Designing a minibinder against a DUF3168 domain-containing protein from Pseudonocardia

Target sequence: MTAAAHDTTSELARDLVFLAVAGDDELAALGFGYATVRVTAGDAPDPLPTGTLELHWSTPEPTTWGRRRQRVCLSVTGHRPADLVTAALGRAGAVLRSLPLPCVPIVAITPSDPLVQLRVGGRVITTGFEVLTRADPRG

Starting binder sequence: SARLEYNRAFIAGYDDSQLAKLREQVRRAGREGPEILRRDDSLRRLVLAAAIVLRDRLGDDADLDRIIERLR

Folding the sequences together gives this model.
């Protein structure tokens, strides 16, 4: 039991991001909705089915003024056509960039320069964002 | 619950445009996400809190009433 375990605002922010992505009509048309978008965190999450849009979150880190910063890495699991993967990640990124900020509790969403690498036989296509959240309210 | 009230406090600070977008997301979650809402307590508490705030601010909505009843 530590102070880091009480990070309800970071959890809320992750859930709000999930709701926006899984609820997006254009992503649904590409096959990514509530059945095929998943949130993961940590080093060794459970395996996901092929064709899952994964939102992988880093551990929140404290920053100034009691705010928290998390990174989210977006990817599609399994071997899927590169055009489909690129379209899905592009749209998911657009969804995150278009959130009406400040989205309480989210203060900012800043793209990390996404590194999209297509590797034959093992290519990983990812895009990333840093999510800055407000200080936890003091009860 | 304490988490429900925590989520409601943040969502209550949303302006009308944020609430309009959230309403669309919540309605879709209720229609297409009942499985994940049953097994993911954190997400369920968010959607429930959002539905309550939306109903209080925007008035009666049969979809929101159904969502609140299901997720309560």
């Amino acid at each position: 039991m530590t102070a880091a375990a009480h990070d309800t605002t970071s959890e809320l922010a992750r859930d709000l991001v999930f709701l926006a992505v899984a609820g997006d009509d254009e992503l649904a048309a590409l096959g990514f909705g509530y059945a095929t978008v998943r949130v993961t965190a940590g080093d060794a999450p459970d395996p996901l089915p092929t064709g899952t849009l994964e939102l992988h979150w880093s551990t929140p880190e404290p920053t100034t003024w009691g705010r928290r910063r998390q990174r989210v890495c977006l990817s599609v699991t399994g071997h899927r056509p590169a055009d489909l993967v690129t379209a899905a990640l592009g749209r998911a990124g657009a969804v995150l960039r278009s959130l009406p900020l400040p989205c309480v509790p989210i203060v900012a969403i800043t793209p990390s320069d996404p590194l999209v690498q297509l590797r034959v036989g093992g290519r990983v296509i990812t895009t990333g964002f840093e999510v800055l959240t407000r200080a936890d309210p003091r009860g | 619950s304490a988490r429900l009230e925590y989520n409601r406090a943040f969502i209550a600070g949303y302006d009308d445009s944020q609430l309009a977008k959230l309403r669309e997301q919540v309605r879709r979650a209720g229609r297409e996400g009942p499985e994940i809402l049953r097994r993911d307590d954190s997400l369920r508490r968010l959607v429930l809190a959002a539905a309550i705030v939306l109903r209080d601010r925007l008035g009666d909505d049969a979809d929101l009433d159904r969502i609140i009843e299901r997720l309560r």

All structures and outcomes here are computed by a structural model, so they are plausible predictions that no measurement has confirmed.

Round 1. The replacement p.Val26Leu changes a residue in the binder's helix 2 that has no steady contact with the target. The variant ranks worse than the starting sequence, which remains the working design. Leu26 only grazes target Leu19, which gains binder Leu43 and Val47 as neighbors but loses Gln25. The longer side chain may disturb how the helices sit.

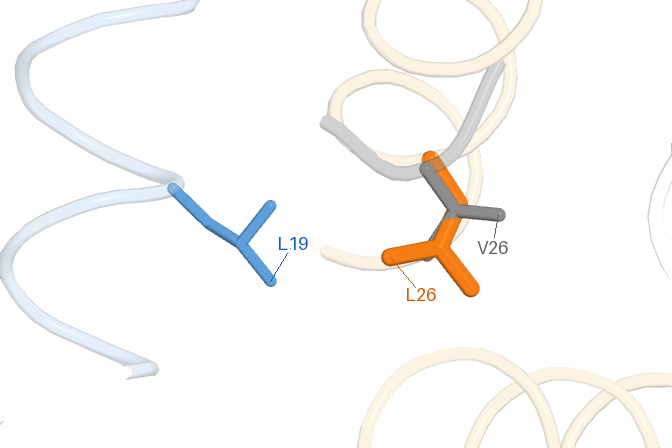
The site of p.Val26Leu near target Leu19, with the old side chain gray, the new one orange and target residues blue. These views use one predicted model apiece and draw its polar contacts as dashes; the text goes by what most predictions agree on, which may be fewer bonds.

Round 2. Helix 2 receives p.Arg28Ile and p.Ala29Arg. Arg28 lies against target Gly23 and forms a salt bridge with Asp25, while Ala29 touches target Tyr34. The pair is predicted to diminish binding greatly, and the model cannot place the binder reliably. Isoleucine cannot pair with an acid and arginine may crowd Tyr34, so either could be responsible.

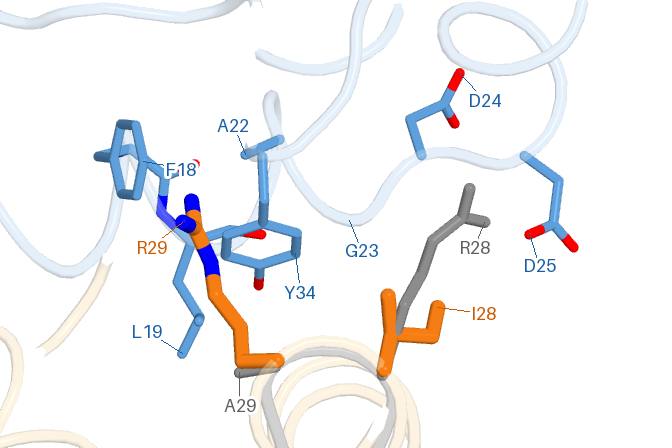
The replacements p.Arg28Ile and p.Ala29Arg, laid onto the earlier design's pose, near target Gly23, Asp25 and Tyr34.

Round 3. Here p.Ala29Gln alters the alanine beside target Tyr34, and p.Ser42Tyr alters a helix 4 serine hydrogen-bonded to target Asp15. This variant comes out far behind in the prediction, with no dependable binding position. Both new side chains are larger and may not fit, but their effects cannot be separated.

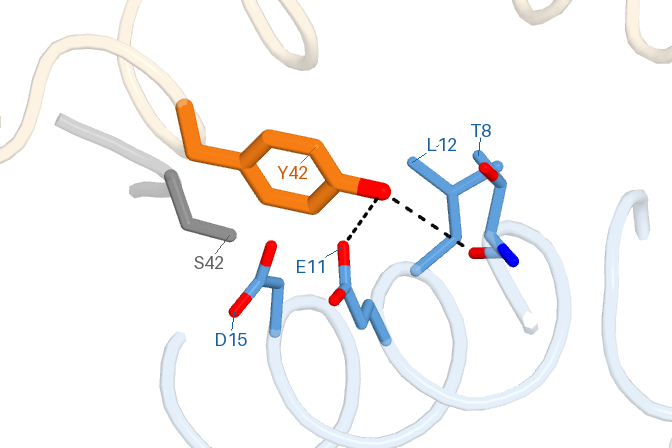
The site of p.Ser42Tyr with target Thr8, Glu11, Leu12 and Asp15.

Round 4. The replacement p.Ala29Phe, again beside target Tyr34, accompanies p.Ile36Glu in helix 3, where the isoleucine rests on target Phe18. Together they are expected to hurt considerably. Phe29 reaches target Leu19 and Tyr34, with a backbone hydrogen bond to the latter, but Glu36 holds no steady contact. Binder Leu37 now meets Phe18 instead. Putting a charge beside that ring, or a bulky ring at 29, could explain the loss.

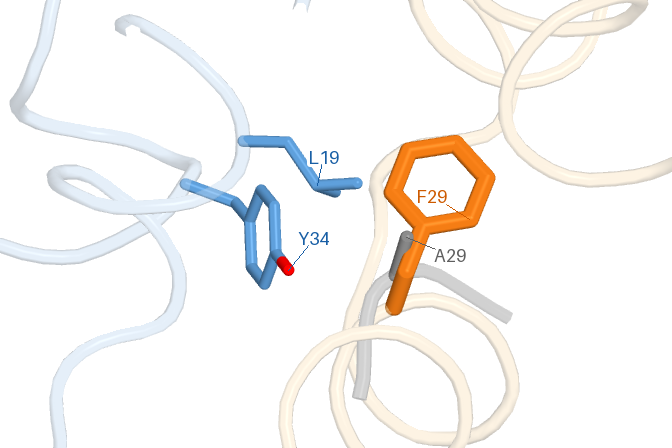
The site of p.Ala29Phe with target Leu19 and Tyr34.

Round 5. In the loop after helix 2, p.Gly33Ser changes a glycine that just brushes target Tyr34. It ranks far worse. Ser33 sits more fully against Tyr34, and binder Gln25 gains a backbone hydrogen bond there, but Ile36 leaves target Phe18. Glycine permits backbone angles that other residues resist, so it may be needed to position helix 3.

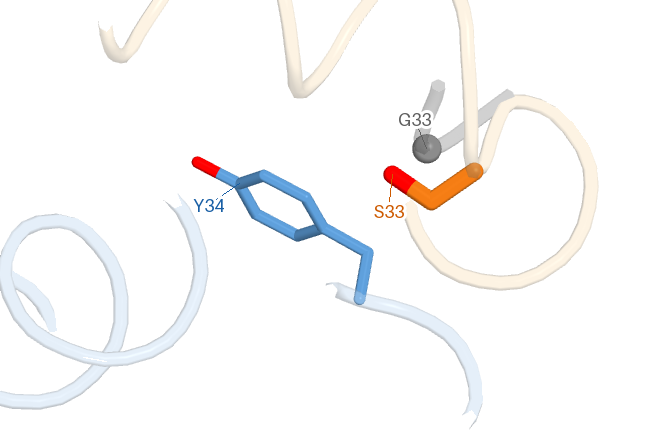
The site of p.Gly33Ser beside target Tyr34.

Round 6. Two binder arginines change through p.Arg28Phe and p.Arg39Glu. The first pairs with target Asp25, and the second, in helix 3, lies near the like-charged target Arg38. Predicted binding diminishes sharply, and no trustworthy arrangement of the complex emerges. Glutamate should in principle suit Arg38, so the missing polar partner for Asp25 is a natural suspect, though this round does not isolate it.

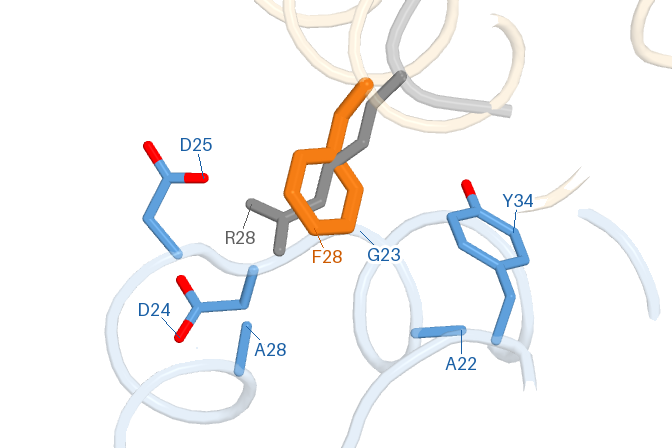
The site of p.Arg28Phe among target residues including Gly23, Asp25 and Tyr34.

Round 7. The replacement p.Tyr14Glu falls in the loop after helix 1, where the tyrosine covers target Cys103 and Val104. The design comes out behind in the prediction. Glu14 keeps only Val104, and binder Gln25 loses target Leu19. A charged side chain is probably a poor substitute for a ring on this nonpolar patch.

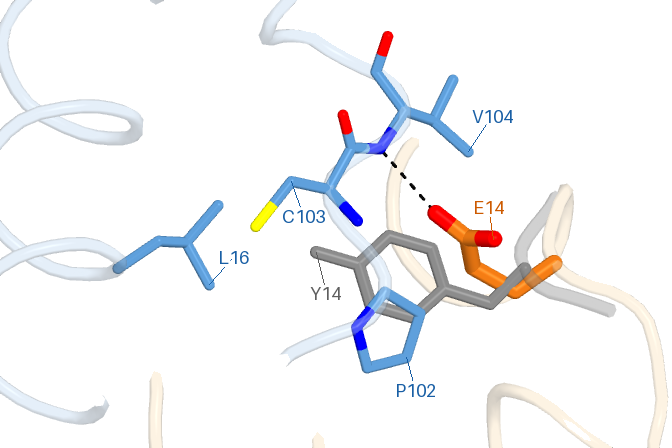
The site of p.Tyr14Glu with target Leu16, Pro102, Cys103 and Val104.

Round 8. Next, p.Tyr14Phe changes the same tyrosine, while p.Asn7Asp changes a helix 1 residue in faint contact with target Leu12. The combination is expected to hurt. Asp7 stays peripheral, Phe14 keeps Val104 but loses Cys103, and binder Arg3 slips off target Thr8. A ring alone may not reproduce tyrosine's fit, although the added charge at 7 could also matter.

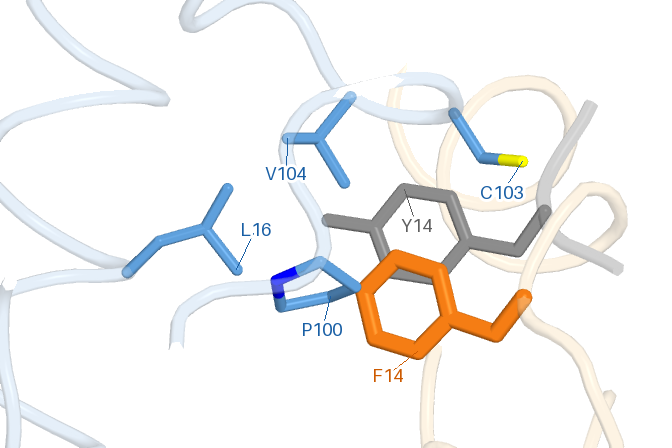
The site of p.Tyr14Phe with target Leu16, Pro100, Cys103 and Val104.

Round 9. On its own, p.Ala29Val changes the helix 2 alanine that touches target Tyr34. It is predicted to boost binding, and this variant becomes the working design. Val29 contacts both Leu19 and Tyr34 and makes a backbone hydrogen bond to Tyr34. A compact nonpolar group seems to fill this space well. Phe29 made the same contacts in round 4, so its bulk or the accompanying Glu36 presumably made the difference.

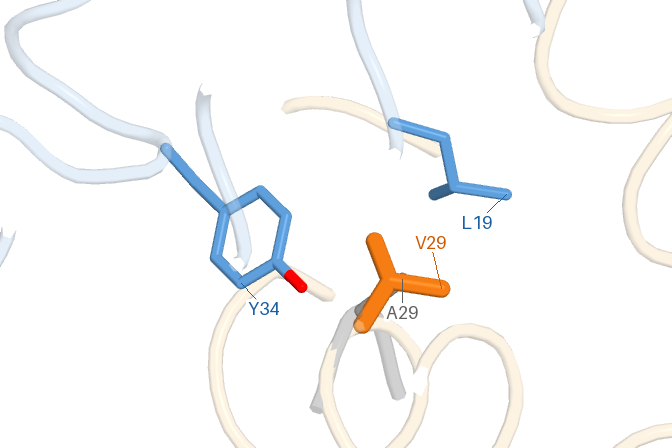
The site of p.Ala29Val with target Leu19 and Tyr34.

Round 10. The replacements are p.Tyr6Phe and p.Arg28His. In the working design, Tyr6 of helix 1 touches target Thr8, Asp136 and Arg138, hydrogen-bonding to the last. Arg28 bonds to the Gly23 backbone, pairs with Asp25 and touches Tyr34. The ranking is essentially unchanged, so neither is kept. Phe6 loses the hydrogen bond but retains those neighbors and adds Thr9. His28 hydrogen-bonds to Asp25 and Tyr34, which may make up for the salt bridge.

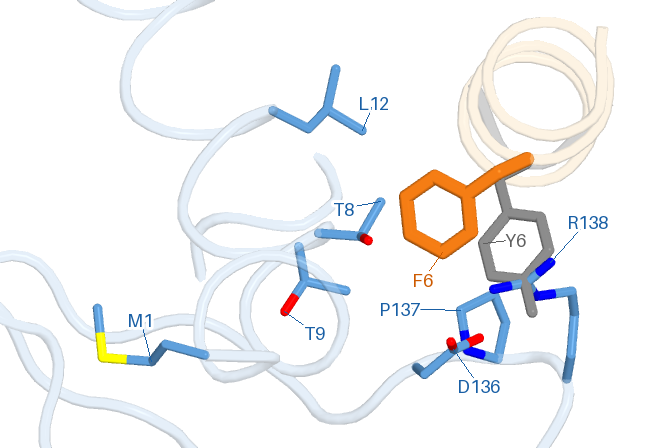
The site of p.Tyr6Phe among target residues including Thr8, Thr9, Asp136 and Arg138.

Round 11. In helix 1, p.Arg3Thr changes a residue that touches target Thr8 and forms a salt bridge with Glu11. In helix 2, p.Leu22Ala changes one that grazes target Leu19. The pair ranks far worse. Thr3 only skims target Leu12 and Ala22 has no steady contact, while binder Tyr14 loses Cys103 and Gln18 loses Pro100. These wider losses suggest that Leu22 may support the binder's shape, though the change at 3 could contribute.

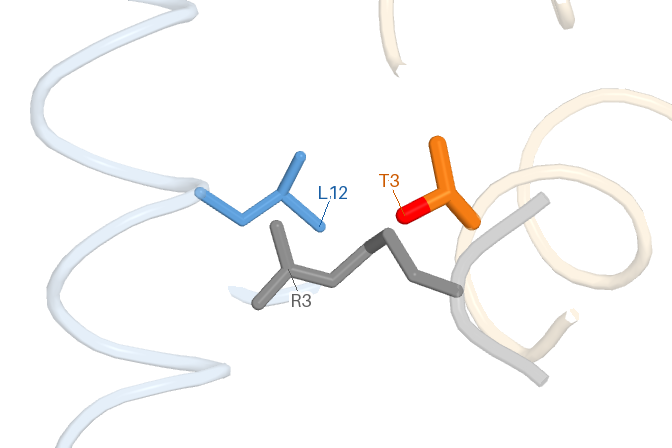
The site of p.Arg3Thr near target Leu12, with the old binder laid onto the new pose.

Round 12. Now p.Phe10Gln joins p.Arg28Lys. Phe10, in helix 1, touches target Thr9, Leu12, Pro105, Arg134 and Pro137, and Arg28 engages Gly23, Asp25 and Tyr34. The variant comes out ahead in the prediction, and both replacements enter the working design. Lys28 preserves the salt bridge and the Gly23 backbone bond, Gln10 lies against Leu12 and Val104, and binder Lys21 reaches target Pro100. The contacts do not clearly explain the gain, and neither replacement can be credited alone.

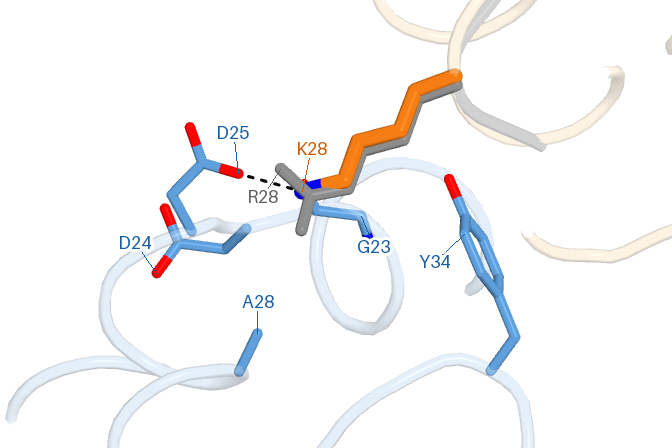
The site of p.Arg28Lys among target residues including Gly23, Asp25 and Tyr34.

Round 13. The replacement p.Arg3Glu reverses the charge paired with target Glu11, and p.Lys21Arg changes the helix 2 lysine beside target Pro100. Predicted binding stays about level, and the working design stands. Glu3 now faces a like charge and Arg21 still touches Pro100. Binder Gln18 leaves Pro100, while Leu43 and Leu46 gain target Leu19. The salt bridge thus appears dispensable, and its loss alone is unlikely to explain round 11.

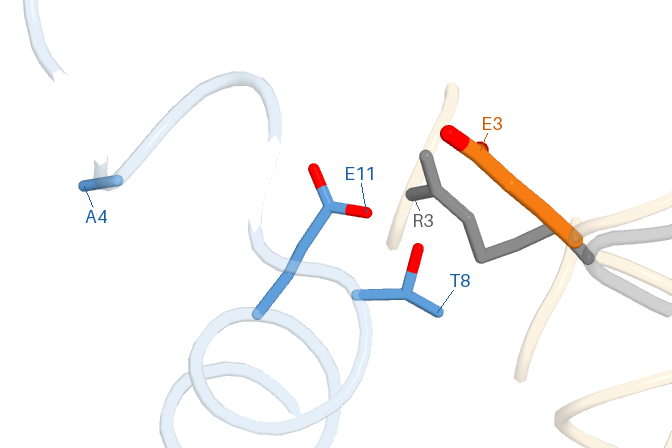
The site of p.Arg3Glu with target Ala4, Thr8 and Glu11.

Round 14. With p.Gln25Met and p.Arg39Lys, the changes fall on a helix 2 glutamine touching target Leu19 and the arginine near target Arg38. They are expected to hurt. Met25 contacts Leu19 and Ala20, Lys39 has no steady contact, and binder Leu43 and Val47 also reach Leu19. However, Lys28 loses its bond to the Gly23 backbone, so the extra nonpolar contact may come at the price of a shifted helix 2.

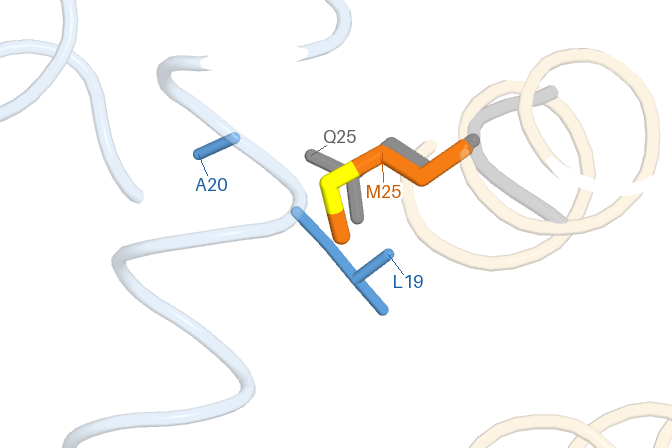
The site of p.Gln25Met with target Leu19 and Ala20.

Round 15. The replacement p.Asn7Gln lengthens the residue that brushes target Leu12, and p.Glu32Leu changes a helix 2 glutamate lying against target Tyr34. The variant falls far behind in the prediction, and its placement on the target is uncertain. Leucine might seem suited to an aromatic neighbor, and the earlier contacts do not explain a loss this large.

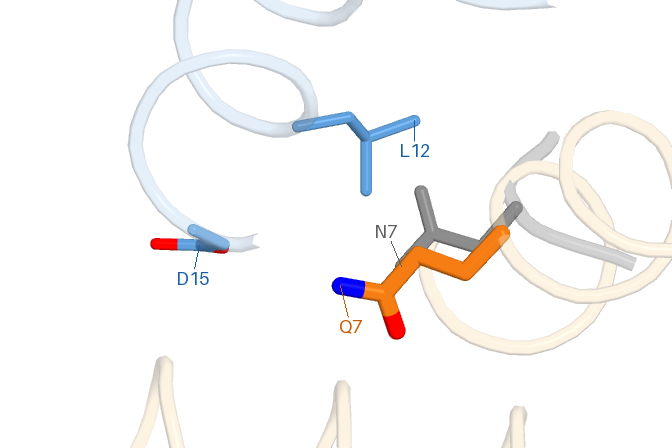
The site of p.Asn7Gln with target Leu12 and Asp15.

Round 16. In helix 2, p.Gln18Leu changes a residue that touches target Pro100 and hydrogen-bonds to the backbones of Pro100 and Pro102. It ranks about the same and is not carried forward. Leu18 gives up those bonds but rests against Pro100 and Cys103, so nonpolar contact apparently compensates.

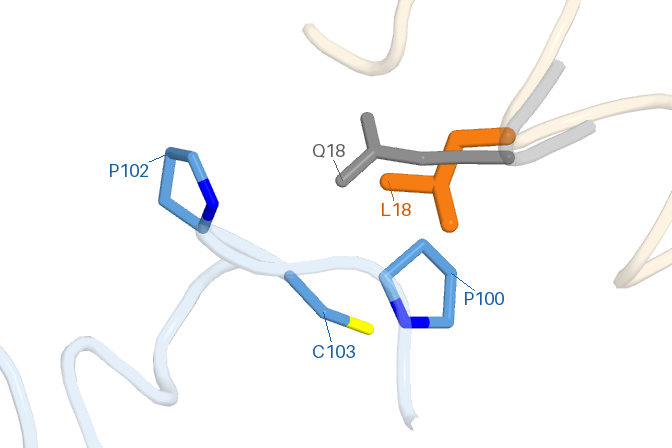
The site of p.Gln18Leu with target Pro100, Pro102 and Cys103.

The best design overall is that of round 12, carrying p.Phe10Gln, p.Arg28Lys and p.Ala29Val. It ranks far better than the start, and its interface is predicted with confidence.

Final binder sequence: SARLEYNRAQIAGYDDSQLAKLREQVRKVGREGPEILRRDDSLRRLVLAAAIVLRDRLGDDADLDRIIERLR

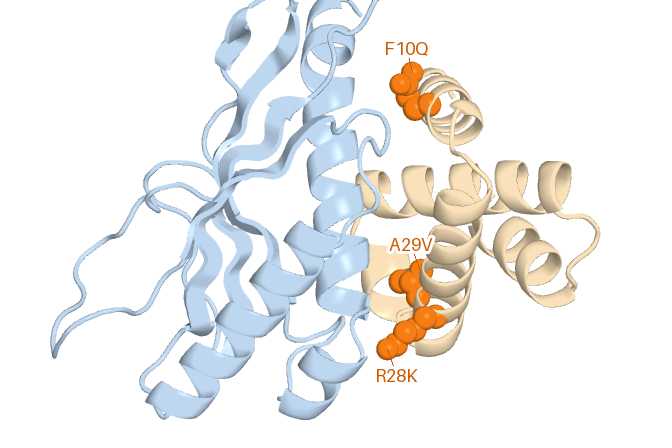
The final complex, with the target pale blue, the binder pale orange and side chains that differ from the start as orange spheres.

For this target, the predictions favor a compact nonpolar side chain at binder position 29, against target Leu19 and Tyr34. Valine there is the only gain traced to a single replacement. Position 28 appears to need a partner for target Asp25: lysine, arginine or histidine. The predictions also favor Tyr14 over target Cys103 and Val104, valine at 26 and glycine at 33. Binder Ile36 and Leu43 cover target Phe18, Leu46 meets Leu12 and Leu16, and small, polar Ser42 bonds to Glu11 and Asp15. The evidence for keeping these is weaker, since Ile36 and Ser42 change only in pairs and the leucines are untested.

There seems to be more freedom at binder positions 3, 6, 18 and 21, and position 10 need not be aromatic. The predictions argue against glutamate at 14 and, less certainly because they come in pairs, against nonpolar residues at 28 or 32, large ones at 29 or 42, an acid at 36 and a shortened residue at 22. Added contact is not enough in itself, since several variants gain neighbors around target Leu19 or Tyr34 and still rank worse.